The target is a nuclear transport factor 2 family protein from Dyella.

Target sequence: MNIDLEAGLHPTVHRAISALQGGDKLAWLTCFTAAAKLFDNGKRGNFHQFSRDSVGVMHFIAIEHIDSDGRGLRGWLHLDHREEVIAYFKFRVDSTEMCSRLDVARLEGAQHLSLQDDR

Starting antibody Fv, with heavy and light chains each numbered sequentially: VH: EVQLVQSGAEVKKPGSSVKVSCKASGGFLIGYIISWVRQAPGQGLEWMGAIVPDFGSANYAQKFQGRVTITADESTSTAYMELSSLRSEDTAVYYCARVDYENFTFEYWGQGTLVTVSS VL: NFMLTQPHSVSESPGKTVTISCTRSSGSFSSSSVQWYQQRPGSAPTTVIYENNKRASGVPDRFSGSIDSSSNSASLTISGLKTEDEADYYCQSFNRSQTTVIFGGGTKLTVL

The two are predicted to dock like this:
Amino acid sequence: MNIDLEAGLHPTVHRAISALQGGDKLAWLTCFTAAAKLFDNGKRGNFHQFSRDSVGVMHFIAIEHIDSDGRGLRGWLHLDHREEVIAYFKFRVDSTEMCSRLDVARLEGAQHLSLQDDR
Amino acid sequence: EVQLVQSGAEVKKPGSSVKVSCKASGGFLIGYIISWVRQAPGQGLEWMGAIVPDFGSANYAQKFQGRVTITADESTSTAYMELSSLRSEDTAVYYCARVDYENFTFEYWGQGTLVTVSS
Amino acid sequence: NFMLTQPHSVSESPGKTVTISCTRSSGSFSSSSVQWYQQRPGSAPTTVIYENNKRASGVPDRFSGSIDSSSNSASLTISGLKTEDEADYYCQSFNRSQTTVIFGGGTKLTVL
């Protein structure tokens, strides 16, 4: 799924979202620090497991808002099995220009976005 | 301590394929990358591609796209590199390496596998 | 992709100091670190410097790495040069935007 990602995203976030859209798991991982943390609707998750299960499965089909710092975006996210949800991704970019934290949320209720909430 | 042990030297005819194996003693750790690098006689190091073994997806250097296939078998802790349509200029030592994905540091190298392509 | 350019060869006497340069053609090393590898004849490369200036385990403190942002170059410096340091040295970095590993062309160090 191709979306115009040029407007407003921080360069590292742009690379991460492009990797997500293209299903490029290696490119995705190399946007993040080794100790990167994942939070799904405020609940601490496993970043590596999220990456393994989500990259190549999820992709944005429309972006409705990009935060003013370019590190957060809200949009329609395609999930597996034809499910589409409004989701928010927020990246923490550290001083080395790598992501140290990813927060994800489904904005319609308190349900977790991750495909594997129980591990 | 991690050791990478590669399969033995091979002599191949032009137009054939070669498949080199790389076994990780102590297994693959989650989130580590296995990368392949070759070195023709008297030449420098040339990156071929990489795989995240527990994800199963691989990325290739553009020069080798279409001719190289990198795979991994987690059950045997073994990665493979297959290069097809061999030519004499493919004569080289082929190295596997375990790579940290944060900075793509080649932390551990296999001993190398000489592949000779001759008529 | 960017290129990493190294001198083809350098030489120096035992006990002296040598510096091997690695110049990046475009972009900045701030977006990706530099690694340095030593390769003796007939052997696989081994890591000497990672993350610009960190020594790999077992590497003597006479090996050091640095970055010069003004010239967009990295340097490997070997002080107290020993004959056992005679080897090929490669710098390496990663192009995150292209998901591609870049090696320098290599530098042959001769200890005379």
């Amino acid at each position: 799924m191709n979306i115009d990602l040029e407007a407003g995203l921080h360069p590292t976030v742009h690379r991460a979202i492009s990797a997500l859209q293209g299903g490029d798991k290696l490119a995705w991982l190399t946007c993040f620090t080794a100790a990167a943390k994942l939070f799904d609707n405020g609940k601490r998750g496993n970043f590596h497991q999220f990456s393994r299960d989500s990259v190549g499965v999820m992709h944005f089909i429309a972006i409705e808002h990009i935060d003013s710092d370019g590190r957060g975006l809200r949009g329609w996210l395609h999930l597996d099995h034809r499910e589409e949800v409004i989701a928010y991704f927020k990246f923490r970019v550290d001083s080395t220009e790598m992501c140290s934290r990813l927060d994800v949320a489904r904005l319609e209720g308190a349900q977790h976005l991750s495909l594997q909430d129980d591990r | 301590e991690v050791q990478l042990v590669q399969s033995g030297a091979e002599v191949k005819k032009p137009g054939s394929s070669v498949k080199v194996s790389c076994k990780a003693s102590g297994g693959f750790l989650i989130g580590y990358i296995i990368s392949w690098v070759r070195q023709a006689p008297g030449q420098g190091l040339e990156w071929m591609g990489a795989i995240v073994p527990d994800f199963g997806s691989a990325n290739y250097a553009q020069k080798f796209q279409g001719r190289v296939t990198i795979t991994a078998d987690e059950s045997t802790s073994t990665a493979y590199m297959e290069l097809s349509s061999l030519r004499s200029e493919d004569t080289a030592v082929y190295y596997c390496a375990r790579v940290d994905y944060e900075n793509f540091t080649f932390e551990y190298w296999g001993q190398g596998t000489l592949v000779t392509v001759s008529s | 992709n960017f290129m990493l350019t190294q001198p083809h060869s350098v030489s120096e006497s035992p006990g002296k100091t040598v510096t091997i340069s690695c110049t990046r053609s475009s972009g900045s090393f701030s977006s990706s670190s530099v690694q340095w590898y030593q390769q003796r004849p007939g052997s696989a490369p081994t890591t000497v410097i990672y993350e610009n200036n960190k020594r790999a385990s077992g590497v003597p403190d006479r090996f050091s790495g640095s970055i010069d942002s003004s010239s967009n170059s990295a340097s490997l410096t070997i002080s107290g040069l020993k004959t056992e340091d005679e080897a090929d040295y490669y710098c390496q970095s990663f192009n995150r935007s292209q998901t591609t590993v870049i090696f320098g062309g290599g530098t042959k160090l001769t200890v005379l």

All structures and binding effects reported here are computed predictions, not measurements.

Mutant 1 makes two edits to the starting design, which is the first template: Y to V at heavy position 101 in CDR-H3, and F to V at light position 94 in CDR-L3. The resulting complex is predicted to hold together far less tightly than the template's. In the template, heavy Y101 lies against target L29, T30 and A34, and light F94 also meets target T30. The mutant cannot be placed reliably on the target, so its contacts are unknown. Valine may be too short to cover what the rings covered, but the loss cannot be assigned to either edit. Neither is kept.

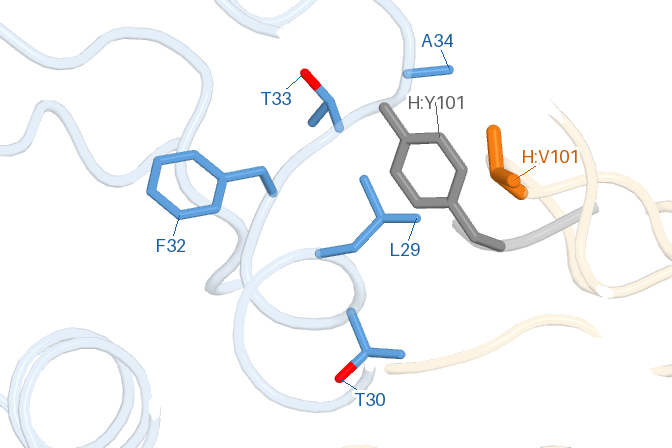
Y to V at heavy position 101, with the old side chain in gray, the new one in orange, and target L29, T30, F32, T33 and A34 in blue. Each close-up shows one of several predicted models, with close polar atoms joined by dashes; a bond that most other predictions lack is treated as absent in the text.

Mutant 2 combines A to L at heavy position 50 in CDR-H2 with F to Y at heavy position 104 in CDR-H3. Once these edits are made, the modelled interaction is severely undermined. Beforehand, heavy A50 just grazes target L26, while heavy F104 rests on target L26 and T30. Afterwards there is no dependable binding geometry to inspect. Leucine could crowd the space around target L26, or the tyrosine hydroxyl could be buried without a partner. The template stays.

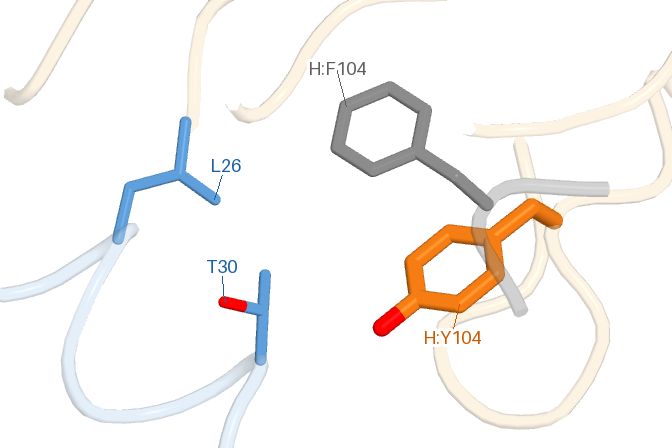
F to Y at heavy position 104, beside target L26 and T30.

Mutant 3 changes F to M at heavy position 104. The model expects binding to fall. Where the ring covered target L26 and T30, methionine only brushes T30, and elsewhere heavy I30 loses contact with target H48. Both side chains are hydrophobic, so this site seems to need the broad, rigid shape of phenylalanine as well. The edit is dropped.

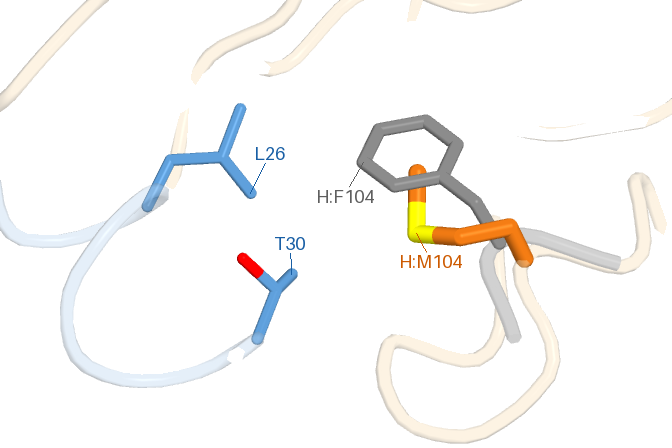
F to M at heavy position 104, beside target L26 and T30.

Mutant 4 pairs Y to W at heavy position 101 with R to Q at light position 96 in CDR-L3. In predicted binding, the pair makes the antibody far inferior to the template. Light R96 originally reaches target R15 and M98 and hydrogen-bonds to the backbone of target T30, a residue that heavy Y101 also touches. The mutant's placement is too uncertain to give contacts. Glutamine lacks arginine's reach and charge, and tryptophan may be too bulky for the tyrosine site, so either edit could be responsible. Both are discarded.

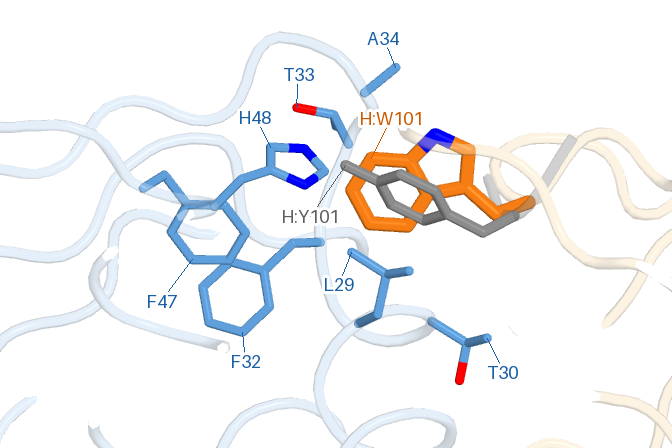
Y to W at heavy position 101, with target residues including L29, T30, A34 and H48.

Mutant 5 changes Y to H at heavy position 101. Carrying this edit, the antibody is predicted to attach more firmly. Histidine keeps the contacts with target T30 and A34, gives up the one with target L29 in this model, and adds a hydrogen bond to the backbone of target F32. The smaller ring probably suits the site because it still packs while placing a nitrogen within reach of the target loop's main chain. This mutant becomes the template.

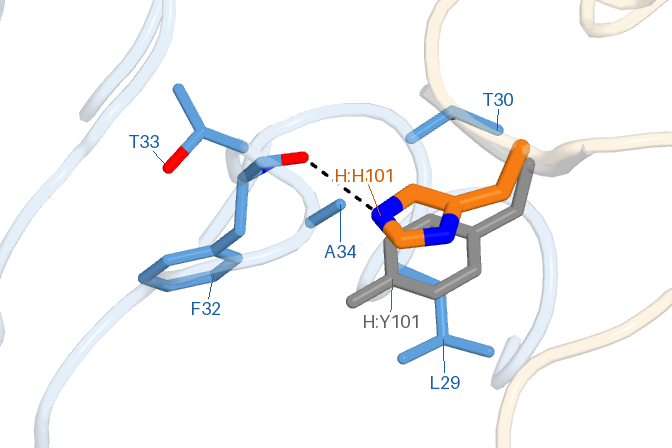
Y to H at heavy position 101, with target L29, T30, F32, T33 and A34.

Mutant 6 carries A to S at heavy position 50 and F to W at heavy position 55, both in CDR-H2. Together they are expected to weaken the complex. Heavy F55 sits against a helical surface formed by target K25, L29, H48, S51 and R52, with a backbone hydrogen bond to K25. Tryptophan retains all this, reaches target W28 and hydrogen-bonds to target H48. Serine, like alanine, only skims target L26. These contacts do not explain the decline, though a hydroxyl in a nonpolar spot might carry a cost. The template is unchanged.

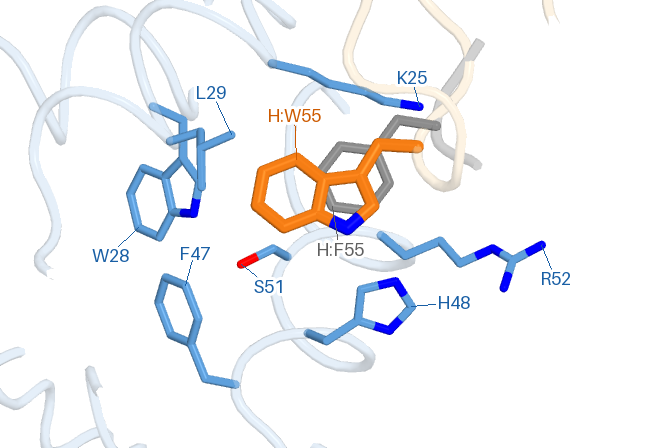
F to W at heavy position 55, with target residues including K25, W28, L29, H48 and R52.

Mutant 7 carries V to I at heavy position 52, also in CDR-H2, and F to W at heavy position 55. This variant is computed to form a tighter complex than the template. Isoleucine keeps valine's contacts with target L26 and L29 and, with one more carbon, extends to target K25. Tryptophan again adds target W28 and the hydrogen bond to target H48. Fuller packing against the helices plausibly accounts for the gain, although neither edit is isolated. Since tryptophan makes the same contacts in mutant 6, the serine becomes the likelier liability there. Heavy I52 and W55 join H101 in the template.

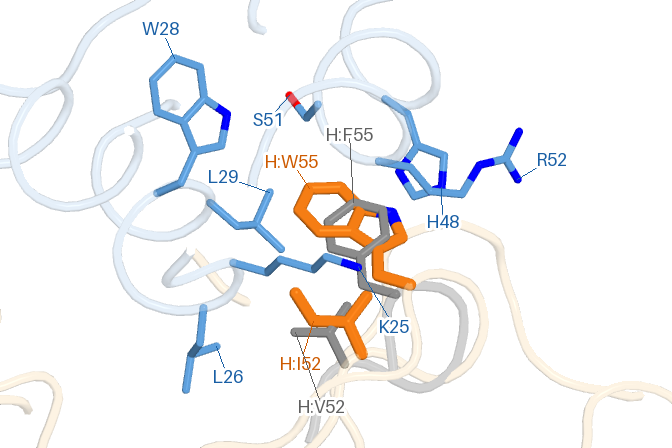
F to W at heavy position 55 and V to I at heavy position 52, with target K25, L26, W28, L29, H48, S51 and R52.

Mutant 8 changes F to L at light position 94. With this edit made, the predicted interaction is weakened. Leucine still touches target T30, but heavy H101 no longer does, while light R96 picks up a contact with target R15. The aromatic ring may therefore help arrange the neighbouring loops around target T30. Light F94 stays.

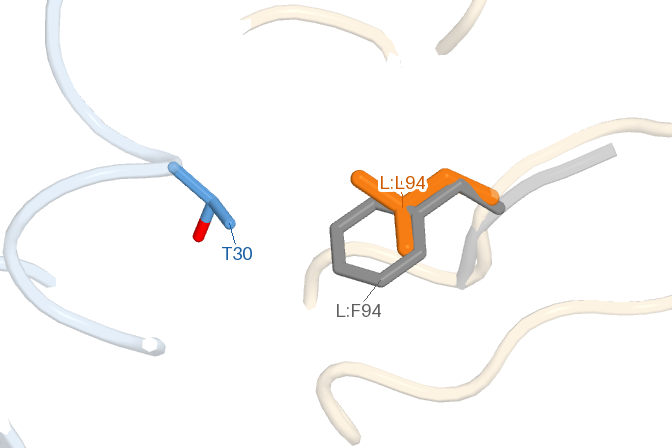
F to L at light position 94, beside target T30.

Mutant 9 changes Q to T at light position 98 in CDR-L3. The model expects binding to hold at about the same level. Neither side chain has a lasting contact with the target, which likely explains why exchanging one polar residue for another matters little, even in a loop that binds. The edit is not carried forward.

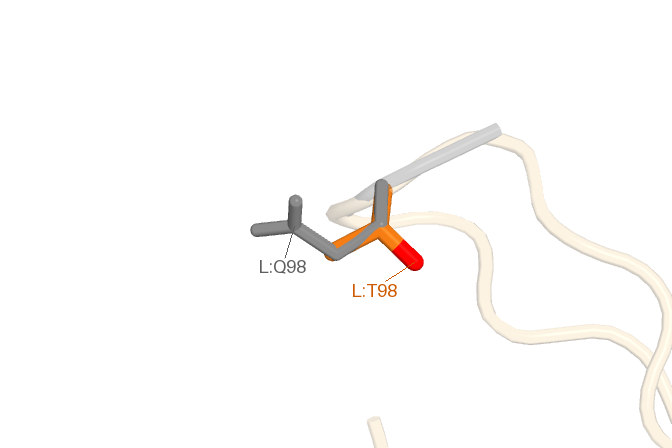
Q to T at light position 98, with no target residue near enough to draw.

Mutant 10 changes S to G at light position 30 in CDR-L1. In predicted binding, this leaves the antibody roughly on par with the template. The position makes no consistent target contact before or after, and losing the small side chain appears to be tolerated. The template keeps its serine.

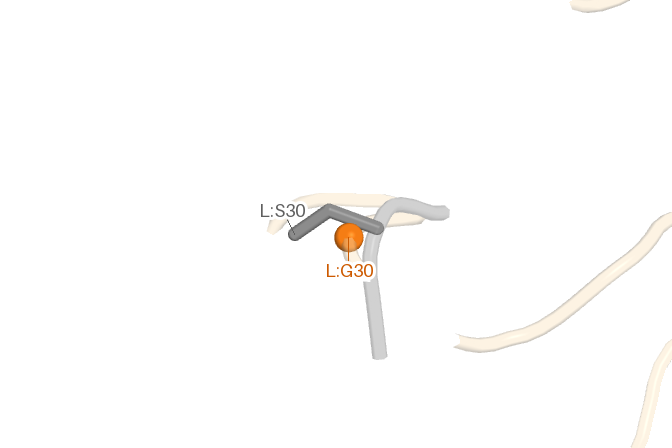
S to G at light position 30, with no target residue near enough to draw.

Mutant 11 combines A to Y at heavy position 50 with H to R at heavy position 101. Carrying both, the antibody is expected to attach far less firmly. In the current template, heavy H101 contacts target L29, T30 and A34 and bonds to the backbone of target F32, and heavy A50 sits at the edge of target L26. No trustworthy arrangement emerges for the mutant. Tyrosine may overfill the alanine site, and long, charged arginine may fail to reproduce histidine's compact fit. Every replacement of heavy A50 has accompanied a predicted loss, but always alongside another edit. Neither edit is kept.

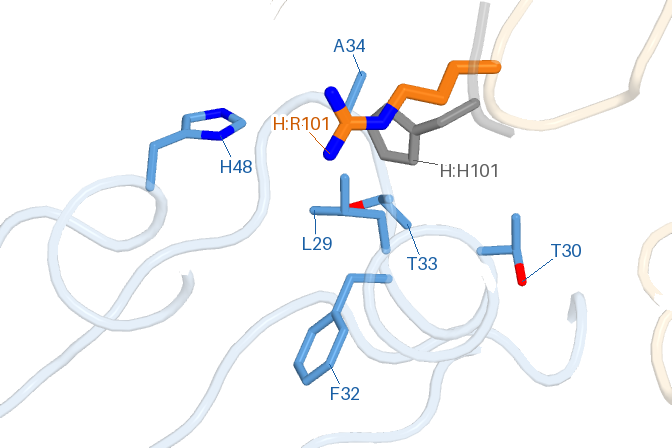
H to R at heavy position 101, with target L29, T30, F32, T33, A34 and H48.

Mutant 12 pairs L to T at heavy position 29 in CDR-H1 with W to F at heavy position 55. The pair is expected to leave the strength of the complex about unchanged. Heavy position 29 has no persistent target contact in either form. Phenylalanine gives up target W28 and the hydrogen bonds to target K25 and H48. Contacts also lapse between heavy I33 and target L26, heavy I52 and target L29, and heavy H101 and target T30. The thinner interface does not explain the level outcome, which hints that tryptophan is dispensable here. The template retains heavy L29 and W55.

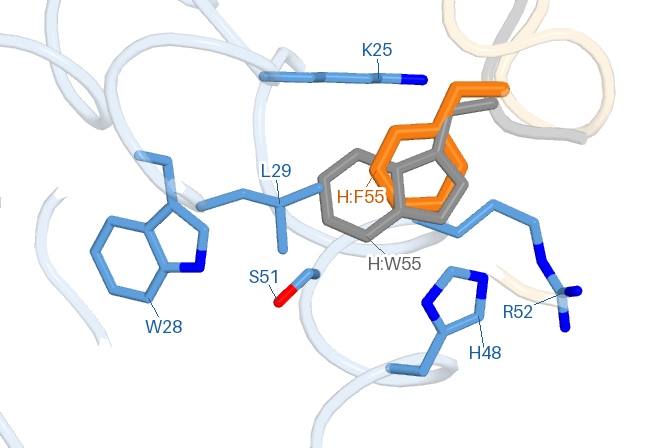
W to F at heavy position 55, with target K25, W28, L29, H48, S51 and R52.

Mutant 13 combines I to Q at heavy position 30 in CDR-H1 with E to V at heavy position 102 in CDR-H3. Its complex with the target is predicted to be tighter than the template's. Glutamine lies against target H48, as isoleucine did. Valine keeps target T33 and A34 but loses glutamate's contact with target M98 and its hydrogen bond to the backbone of target A34. Heavy D54 and W55 also lose their hydrogen bonds to target H48, so contacts alone do not account for the gain. Valine may avoid the cost of partly burying a charge, or glutamine may better suit the polar histidine. Both edits enter the template.

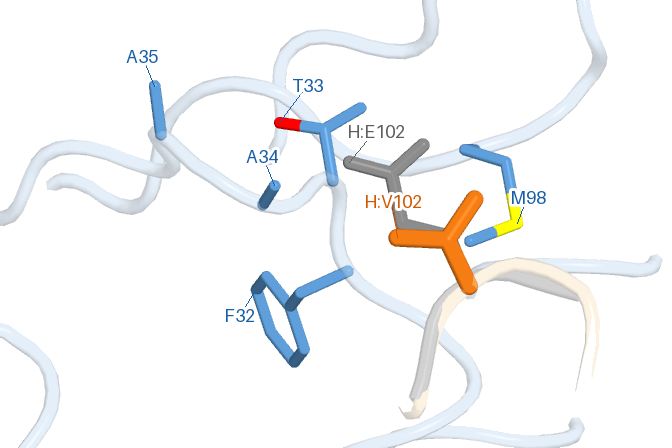
E to V at heavy position 102, with target F32, T33, A34, A35 and M98.

Mutant 14 makes the S to G edit at light position 30 on the updated template. With glycine in place, the modelled interaction is essentially preserved. As in mutant 10, neither residue engages the target steadily, and the edit is left out.

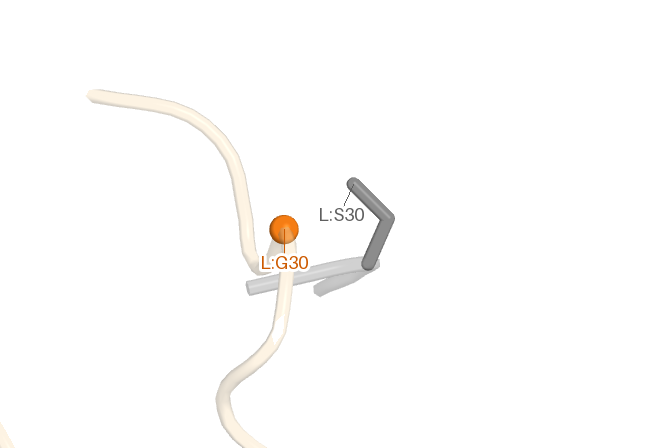
S to G at light position 30, with no target residue close enough to be shown.

The best design overall is mutant 13: VH: EVQLVQSGAEVKKPGSSVKVSCKASGGFLQGYIISWVRQAPGQGLEWMGAIIPDWGSANYAQKFQGRVTITADESTSTAYMELSSLRSEDTAVYYCARVDHVNFTFEYWGQGTLVTVSS VL: NFMLTQPHSVSESPGKTVTISCTRSSGSFSSSSVQWYQQRPGSAPTTVIYENNKRASGVPDRFSGSIDSSSNSASLTISGLKTEDEADYYCQSFNRSQTTVIFGGGTKLTVL

It differs from the start by heavy Q30, I52, W55, H101 and V102. It is predicted to bind far better, and its interface is modelled with confidence.

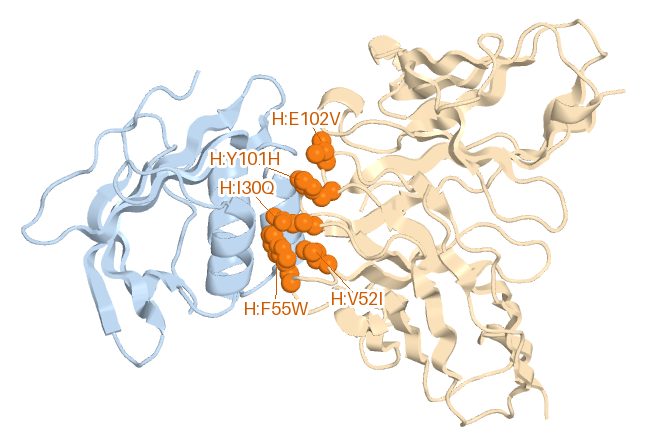
The whole final complex, with the target in pale blue, the antibody in pale orange, and side chains that differ from the start as orange spheres.

The predictions favor a binder that closely covers the helical patch at target K25, L26, L29 and T30. Heavy I33, heavy I52 and light T99 pack around target L26, while heavy N59 hydrogen-bonds to target D24. Phenylalanine is preferred at heavy 104 and light 94, beside target T30, whose backbone takes a hydrogen bond from light R96. An aromatic ring at heavy 55, either tryptophan or phenylalanine, bridges to target H48, S51 and R52. Along the target loop from F32 to A34, the clearest preference is for a compact, hydrogen-bonding histidine at heavy 101. A small, uncharged valine at heavy 102 is favored jointly with glutamine at heavy 30.

The predictions argue against trading the rings at heavy 104 and light 94 for nonaromatic side chains. On the weaker evidence of paired edits, they also discourage anything larger or more polar than alanine at heavy 50, valine, tryptophan or arginine at heavy 101, tyrosine at heavy 104, and glutamine at light 96. The edits at light 30 and 98 offer little, and extra hydrogen bonds do not by themselves ensure tighter predicted binding.